# Reshaping a nanobody against a DUF3006 protein

The target is a DUF3006 domain-containing protein from Cytobacillus horneckiae.

Target sequence: MYSAYFDRKEGNQAVILIESLKKQITVHAEKLPEDCFPGTWLKIELQDGQPSHIHIDKDKTEKEQAKTAGLLAKLQSKKGKSNYKK

Starting nanobody, numbered sequentially along its chain: QVQLQESGGGLVQPGGSLRLSCAASGSTISFYHTGWYRQAPGKQREPVAISARFGRTGYAEPVKGRFTISRDNAQNKVYLQMNSLKPEDTAVYYCWLEDPSTGEESWGQGTQVTVSS

A model of the two together, with the target as the first chain:
């Protein structure tokens, strides 16, 4: 099983990023599970370089979305941050 | 390793617009968080806009509604559209990437943006 990421759709093709291989592949969009959108993490099996089974990885999708919220928090300006607690 | 080169900086009047571009090479930006930071003279480098790998974007409060970050994974480029520019936007602007799996960062050399009458 490989960890993979649904990066984007190009026409009827879905661009999939295979993390451990640092490789981009394409699959026909209809081969993706229901409720799968760009930004969804997947678990895939490859057979002869082609996907044989594709499943949504809900746990990783949620974990990575939480990390994104933390990343975006860098952008919040905290004017006059005070150690003056009372 | 990913190499980053910024372009599109320059001198512009208050209220004007500029579009910064960042060309990436060595890997596809599809694997990375992307963003723009800036550093004004005598100040610390600060984040301006982030395009997270999952498509979410965020902006620092002083630039919200005026700046728009975008990325083109197919062309391996990141952009910053800057509208309604103010003198306080004067800084060197840096393209930035972060590998979410390792935390490793890549930085461009910077492009100067000067907003002056």

Every structure and effect on binding here is a computer prediction, not a measurement.

## The CDR2 loop and the base of CDR3

Would tryptophan in place of the binder's Phe54, with isoleucine in place of Thr57, mature affinity?

Prediction: No, affinity stays flat. Tryptophan rests against target Tyr5, Trp41 and Glu64 just as phenylalanine does, suggesting that either ring suits this patch. Position 57 still only grazes target Leu72, and binder Ala52 loses touch with target Thr68. The starting nanobody remains the working design.

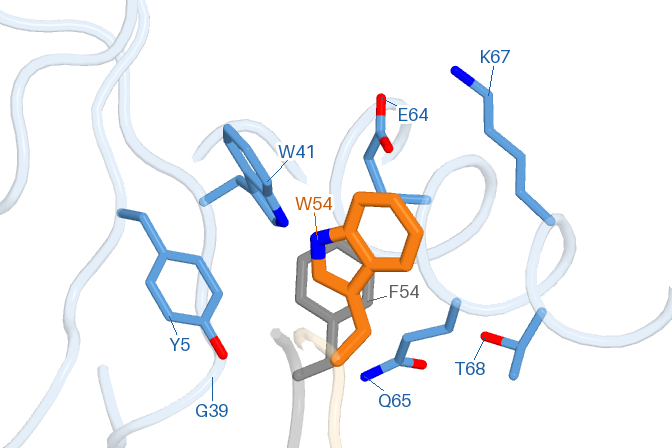
Tryptophan in place of Phe54 near target Tyr5, Trp41 and Glu64, with the old side chain gray, the new one orange and target residues blue. Throughout, dashed lines are the polar contacts of just the one model drawn; the text follows the consensus of the predictions, so the two can differ.

If we put aspartate in place of Glu98 in CDR3, does the binder hold on any differently?

Prediction: Not really, so Glu98 stays. The glutamate only brushes target Leu71 and Lys74, and the shorter aspartate makes no lasting contact. There is probably little here to lose.

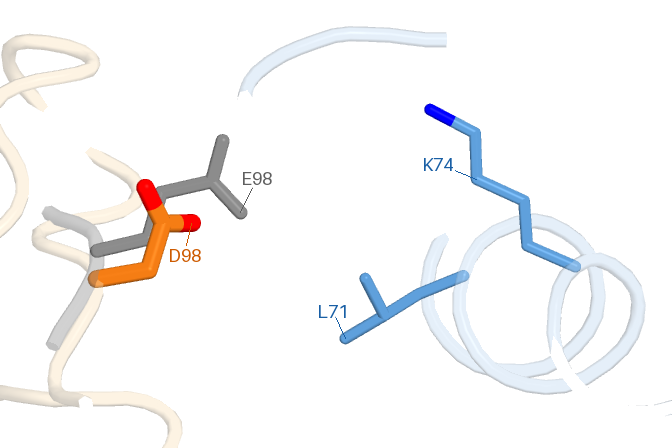
Aspartate in place of Glu98, with target Leu71 and Lys74.

What is the verdict on tyrosines in place of both Phe54 and Arg56?

Prediction: Neutral, and neither is adopted. Phe54 lies in its aromatic patch, and Arg56 against target Thr68 and Leu72. The mutant cannot be placed reliably on the target, so we cannot say whether the tyrosines take over those contacts.

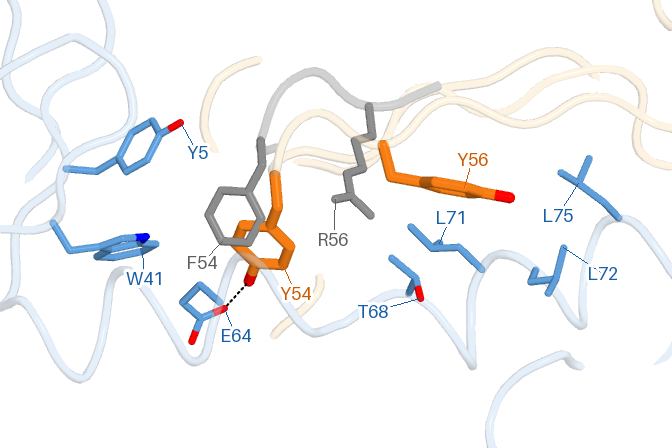
Tyrosines in place of Phe54 and Arg56, with target Tyr5, Trp41, Thr68 and Leu72.

## Along the target's helix

Is asparagine in place of His33, in CDR1, an affinity-maturing change?

Prediction: Yes, it matures affinity, and this mutant becomes the working design. Both side chains touch target Leu71, so the differences lie elsewhere. Binder Arg53 now meets target Trp41, binder Trp96 reaches Leu71, and binder Pro100 forms a backbone hydrogen bond with target Lys67.

Meanwhile, binder Ser30 and Asn73 give up hydrogen bonds to target Asp7, and Ser30 leaves target Leu17. Perhaps the smaller side chain lets the nanobody settle closer to the helix.

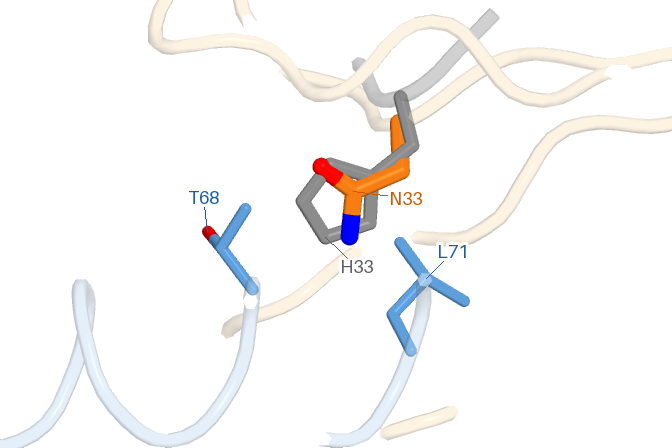
Asparagine in place of His33, with target Thr68 and Leu71.

With tyrosines in place of Ala52 and Arg53 in CDR2, does the binder's grip change?

Prediction: Yes, it loses hold, and both are dropped. Ala52 only skims target Thr68, but Arg53 forms salt bridges with target Glu19 and Glu64 while leaning on Trp41. The mutant's position is uncertain. Losing the positive charge is a plausible cause, though a bulky ring at 52 could also interfere.

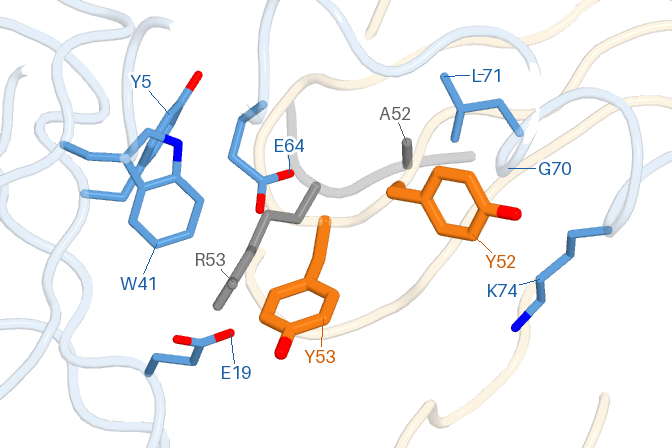
Tyrosines in place of Ala52 and Arg53, with target Glu19, Trp41, Glu64 and Leu71.

How should we judge valine in place of Ile50 together with phenylalanine in place of Arg53?

Prediction: Detrimental, so the working design stands. Ile50 sits against the target's greasy patch of Leu71, Leu72 and Leu75. Valine offers less surface to bury there, and phenylalanine cannot pair with the target's glutamates. With no dependable model of this complex, either remains a possible cause.

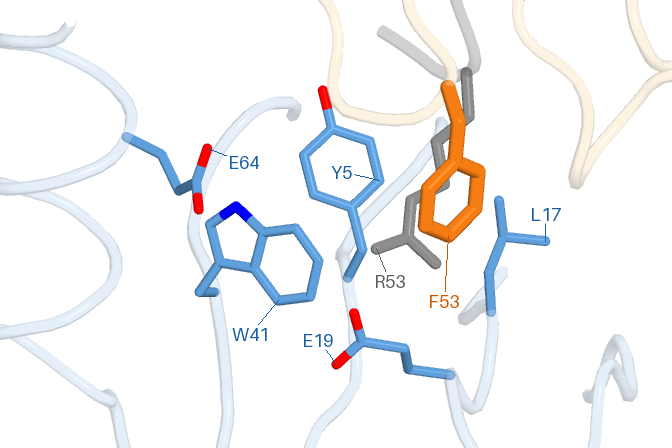
Phenylalanine in place of Arg53, with target Glu19, Trp41 and Glu64.

Does affinity mature with asparagine in place of Tyr32 and valine in place of Ala52?

Prediction: Yes, it does, and both are carried forward. Where alanine hardly reaches target Thr68, valine nestles against both Thr68 and Leu72. Tyr32's faint touch on target Lys22 disappears. The nanobody also shifts, bringing its Phe31 against target Glu19 and taking its Arg56 off Leu72.

A small branched side chain may fill space beside the helix, but we cannot separate its effect from that of Asn32.

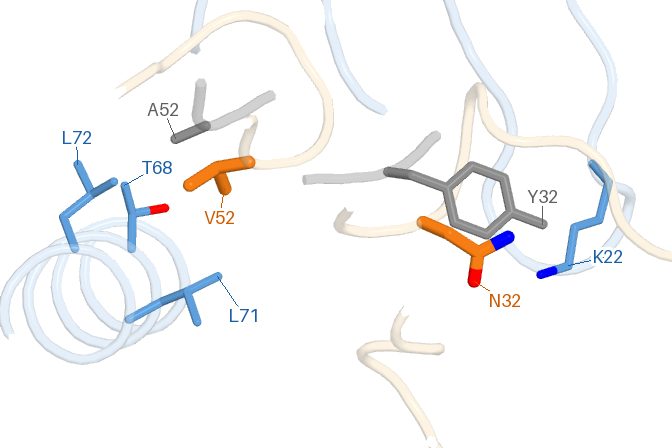
Valine in place of Ala52 and asparagine in place of Tyr32, with target Lys22, Thr68 and Leu72.

If we swap in serine in place of Thr57, is the hold any different?

Prediction: No, it is much the same, and Thr57 stays. Like the isoleucine earlier, threonine and serine only graze target Leu72, so this position seems peripheral.

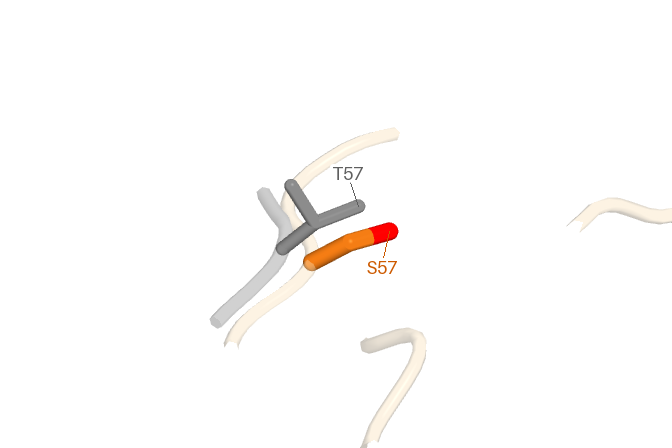
Serine in place of Thr57, with no target residue near enough to draw.

## Across the target's strands

What is the verdict on tyrosines in place of Phe31 and Phe54?

Prediction: Detrimental, and both phenylalanines stay. Phe31 lies against target Leu17, Glu19 and Lys22, but as the binder shifts, Tyr31 keeps only Lys22. Tyr54 preserves the packing with target Tyr5, Leu17 and Trp41, yet loses a backbone hydrogen bond to Tyr5.

The added hydroxyls may be awkward to accommodate. Since Tyr54 appeared earlier in a neutral mutant, we cannot blame it alone.

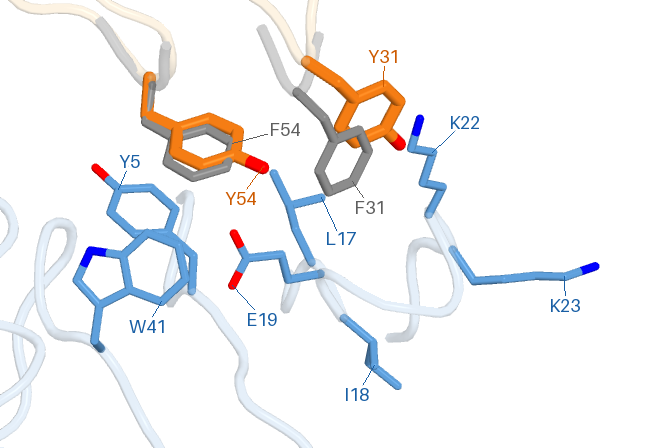
Tyrosines in place of Phe31 and Phe54, with target Tyr5, Leu17, Lys22 and Trp41.

Would isoleucine in place of Phe54 count as affinity-maturing?

Prediction: No, it erodes affinity, and Phe54 stays. Isoleucine keeps the backbone hydrogen bond and packing with target Tyr5, but trades Leu17 and Trp41 for Thr68. The binder moves, and its Phe31 leaves target Glu19. Being hydrophobic is apparently not enough here, where a broad, flat ring can span the patch.

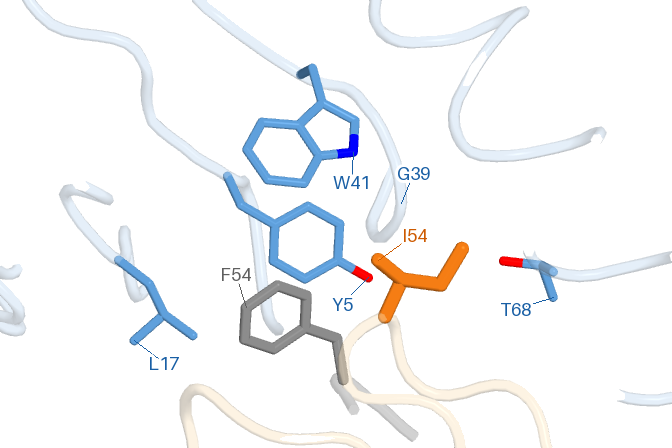
Isoleucine in place of Phe54, with target Tyr5, Leu17, Trp41 and Thr68.

Does the hold change with tryptophan in place of Phe31, lysine in place of Arg56 and asparagine in place of Ser101?

Prediction: Yes, it holds on better, and all three join the working design. Trp31 keeps target Leu17 and Lys22 and reaches Ile18, though it no longer lies against Glu19 in this model. Asn101 in CDR3 hydrogen-bonds to that glutamate, whereas serine had no steady partner. Lys56 touches target Thr68 as arginine did.

The wider ring and the new hydrogen bond are both plausible contributors, but neither is tested alone.

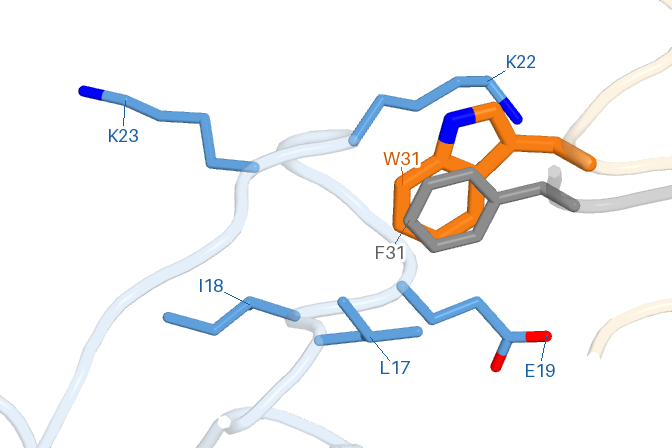
Tryptophan in place of Phe31, with target Leu17, Ile18, Glu19 and Lys22.

Where do we land with proline in place of Asn33 and lysine in place of Arg53?

Prediction: Strongly detrimental, so neither is kept. Proline still touches target Leu71. Lysine retains the salt bridges to target Glu19 and Glu64 and avoids arginine's closeness to the like-charged Lys60, but loses Trp41. Binder Trp31 also leaves target Ile18, and the bond from binder Asn101 to Glu19 breaks.

New helix contacts, including a salt bridge from binder Glu105 to target Lys74, do not appear to compensate. Arginine's flat tip may suit Trp41 better than lysine's amine, although proline could also strain CDR1.

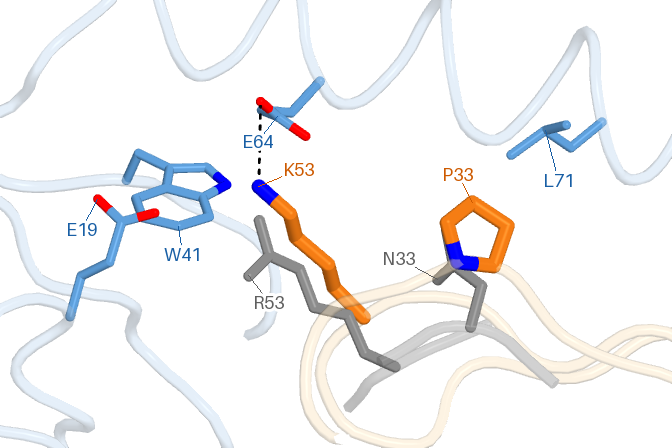
Lysine in place of Arg53 and proline in place of Asn33, with target Glu19, Trp41, Glu64 and Leu71.

Can threonine in place of Ile50 and valine in place of Phe54 mature affinity?

Prediction: No, affinity falls sharply, and the mutant is set aside. No trustworthy binding position emerges, so the explanation is an inference. Threonine would bring a polar group to the target's leucines, while valine would cover much less of target Tyr5, Leu17 and Trp41.

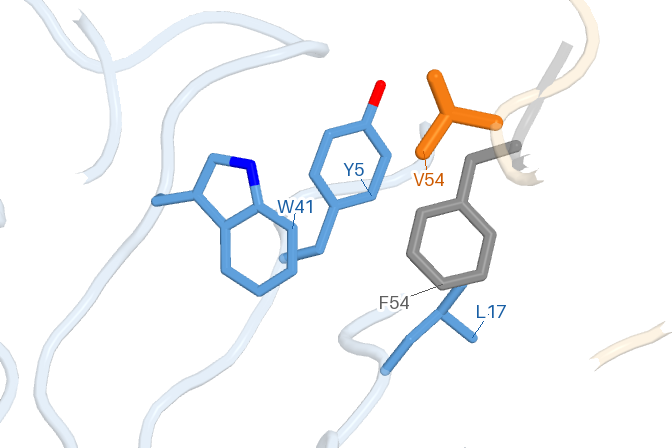
Valine in place of Phe54, laid onto the working design's pose, with target Tyr5, Leu17 and Trp41.

## CDR2, CDR3 and the rim of the interface

With phenylalanine in place of Tyr59 and glutamine in place of Glu98, does the binder hold on differently?

Prediction: Yes, it holds on better, and we carry both forward. Before and after, position 59 only brushes target Leu75, and position 98 only brushes Leu71. The replacements remove a hydroxyl and a charge near these leucines, but the contacts do not explain the gain.

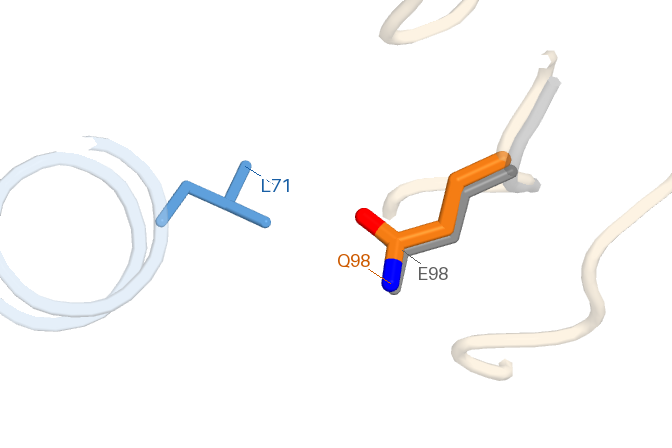
Glutamine in place of Glu98, with target Leu71.

What is the verdict on glycine in place of Arg53, alanine in place of Pro100 and leucine in place of Asn101?

Prediction: Strongly detrimental, and none is retained. Glycine gives up the salt bridges and the contact with target Trp41, leaving only a slight touch on Tyr5. Ala100 loses the backbone hydrogen bond to target Lys67, and Leu101 loses the bond to Glu19. The combined loss of polar links probably accounts for the drop.

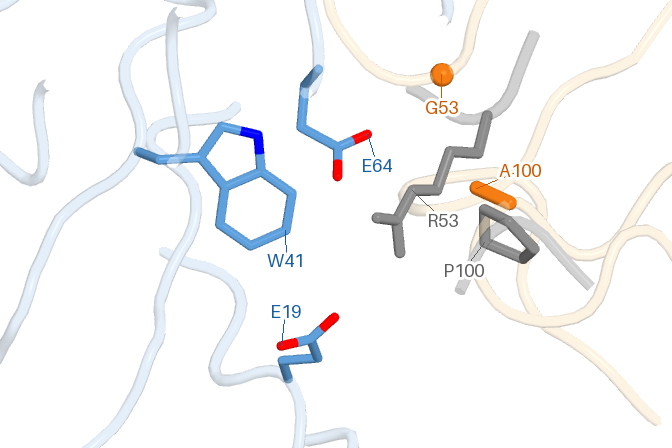
Glycine in place of Arg53 and alanine in place of Pro100, with target Glu19, Trp41 and Glu64.

Would tryptophan in place of Ile50, with leucine in place of Gly58, be affinity-maturing?

Prediction: No, it erodes affinity severely, and the working design is unchanged. Ile50 fits against target Leu72 and Leu75, which Gly58 just skirts. The mutant has no convincing placement. Two larger side chains may crowd the helix, however well their hydrophobic character matches it.

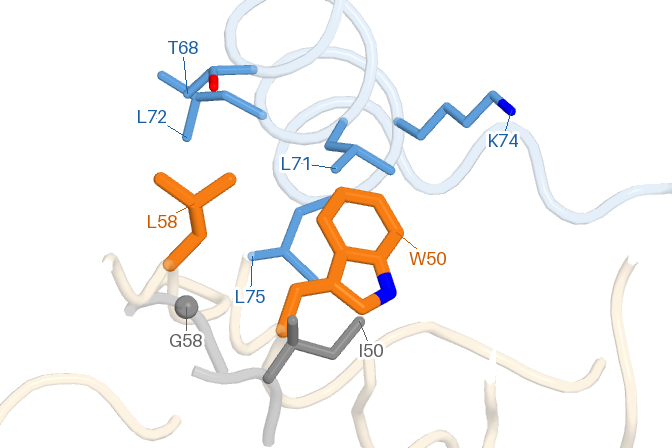
Tryptophan in place of Ile50 and leucine in place of Gly58, with target Leu71, Leu72 and Leu75.

If we put glycine in place of Phe54, does the grip change?

Prediction: Yes, it weakens greatly, so Phe54 stays. Glycine makes a backbone hydrogen bond to target Tyr5, but the packing against Tyr5, Leu17 and Trp41 vanishes. Binder Ile50 gains target Leu71, while binder Trp31 loses a contact with Glu19 that is present in the current working design. As a lone replacement, this is good evidence that the ring matters.

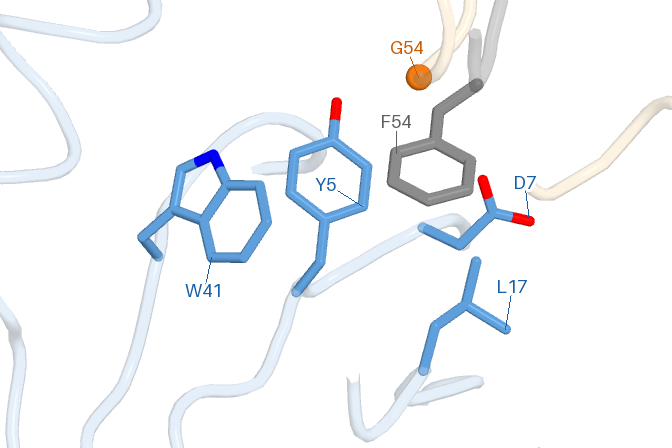
Glycine in place of Phe54, with target Tyr5, Leu17 and Trp41.

How do we judge lysine in place of Arg53 with asparagine in place of Phe59?

Prediction: Strongly detrimental, and both are rejected. Lysine keeps the salt bridge to target Glu19 but loses Glu64 and Trp41. Asn59 grazes target Leu75 as phenylalanine does. Binder Ile50 picks up target Leu71, while binder Pro100 loses its bond to Lys67. Both mutants with Lys53 lose Trp41, hinting that charge alone is insufficient, though each carries another replacement.

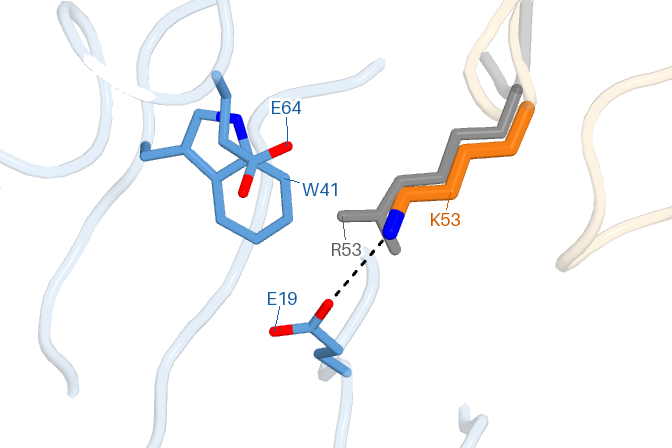
Lysine in place of Arg53, with target Glu19, Trp41 and Glu64.

## What the target wants from a binder

The best design carries Trp31, Asn32, Asn33, Val52, Lys56, Phe59, Gln98 and Asn101. It is predicted to bind far better than the starting nanobody, with a confidently modelled interface.

Final sequence: QVQLQESGGGLVQPGGSLRLSCAASGSTISWNNTGWYRQAPGKQREPVAISVRFGKTGFAEPVKGRFTISRDNAQNKVYLQMNSLKPEDTAVYYCWLQDPNTGEESWGQGTQVTVSS

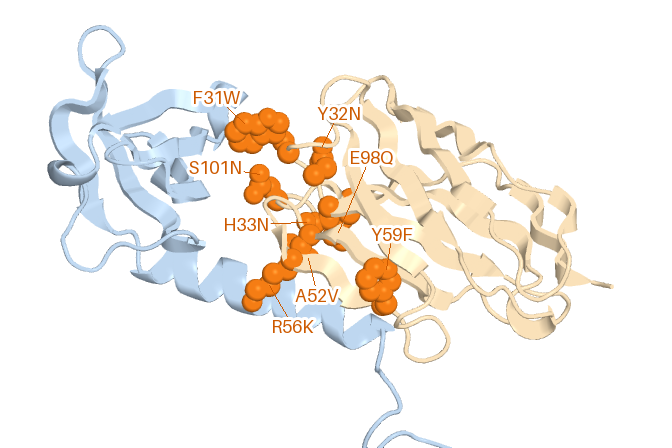
The whole final complex, with the target pale blue, the binder pale orange and side chains that differ from the start as orange spheres.

On the target's strands, the predictions favor aromatic rings. Binder Phe54 covers target Tyr5, Leu17 and Trp41, while binder Trp31 spreads over Leu17, Ile18, Glu19, Lys22 and Lys23. Tryptophan appears tolerable at 54, but isoleucine and glycine do not.

At target Glu19 and Glu64, they favor arginine at binder position 53, which pairs with both acids and also lies against Trp41. Every mutant lacking it fares worse, although each has other replacements too. Binder Asn101 adds a hydrogen bond to Glu19, and the backbone of Pro100 bonds to target Lys67.

Along the helix, they favor modest side chains: binder Ile50 against target Leu72 and Leu75, Val52 against Thr68 and Leu72, and Asn33 rather than histidine beside Leu71. Position 57 seems to matter little. The changes to avoid, on these predictions, are crowding the helix, making position 50 smaller or polar, removing the ring at 54 and giving up Arg53.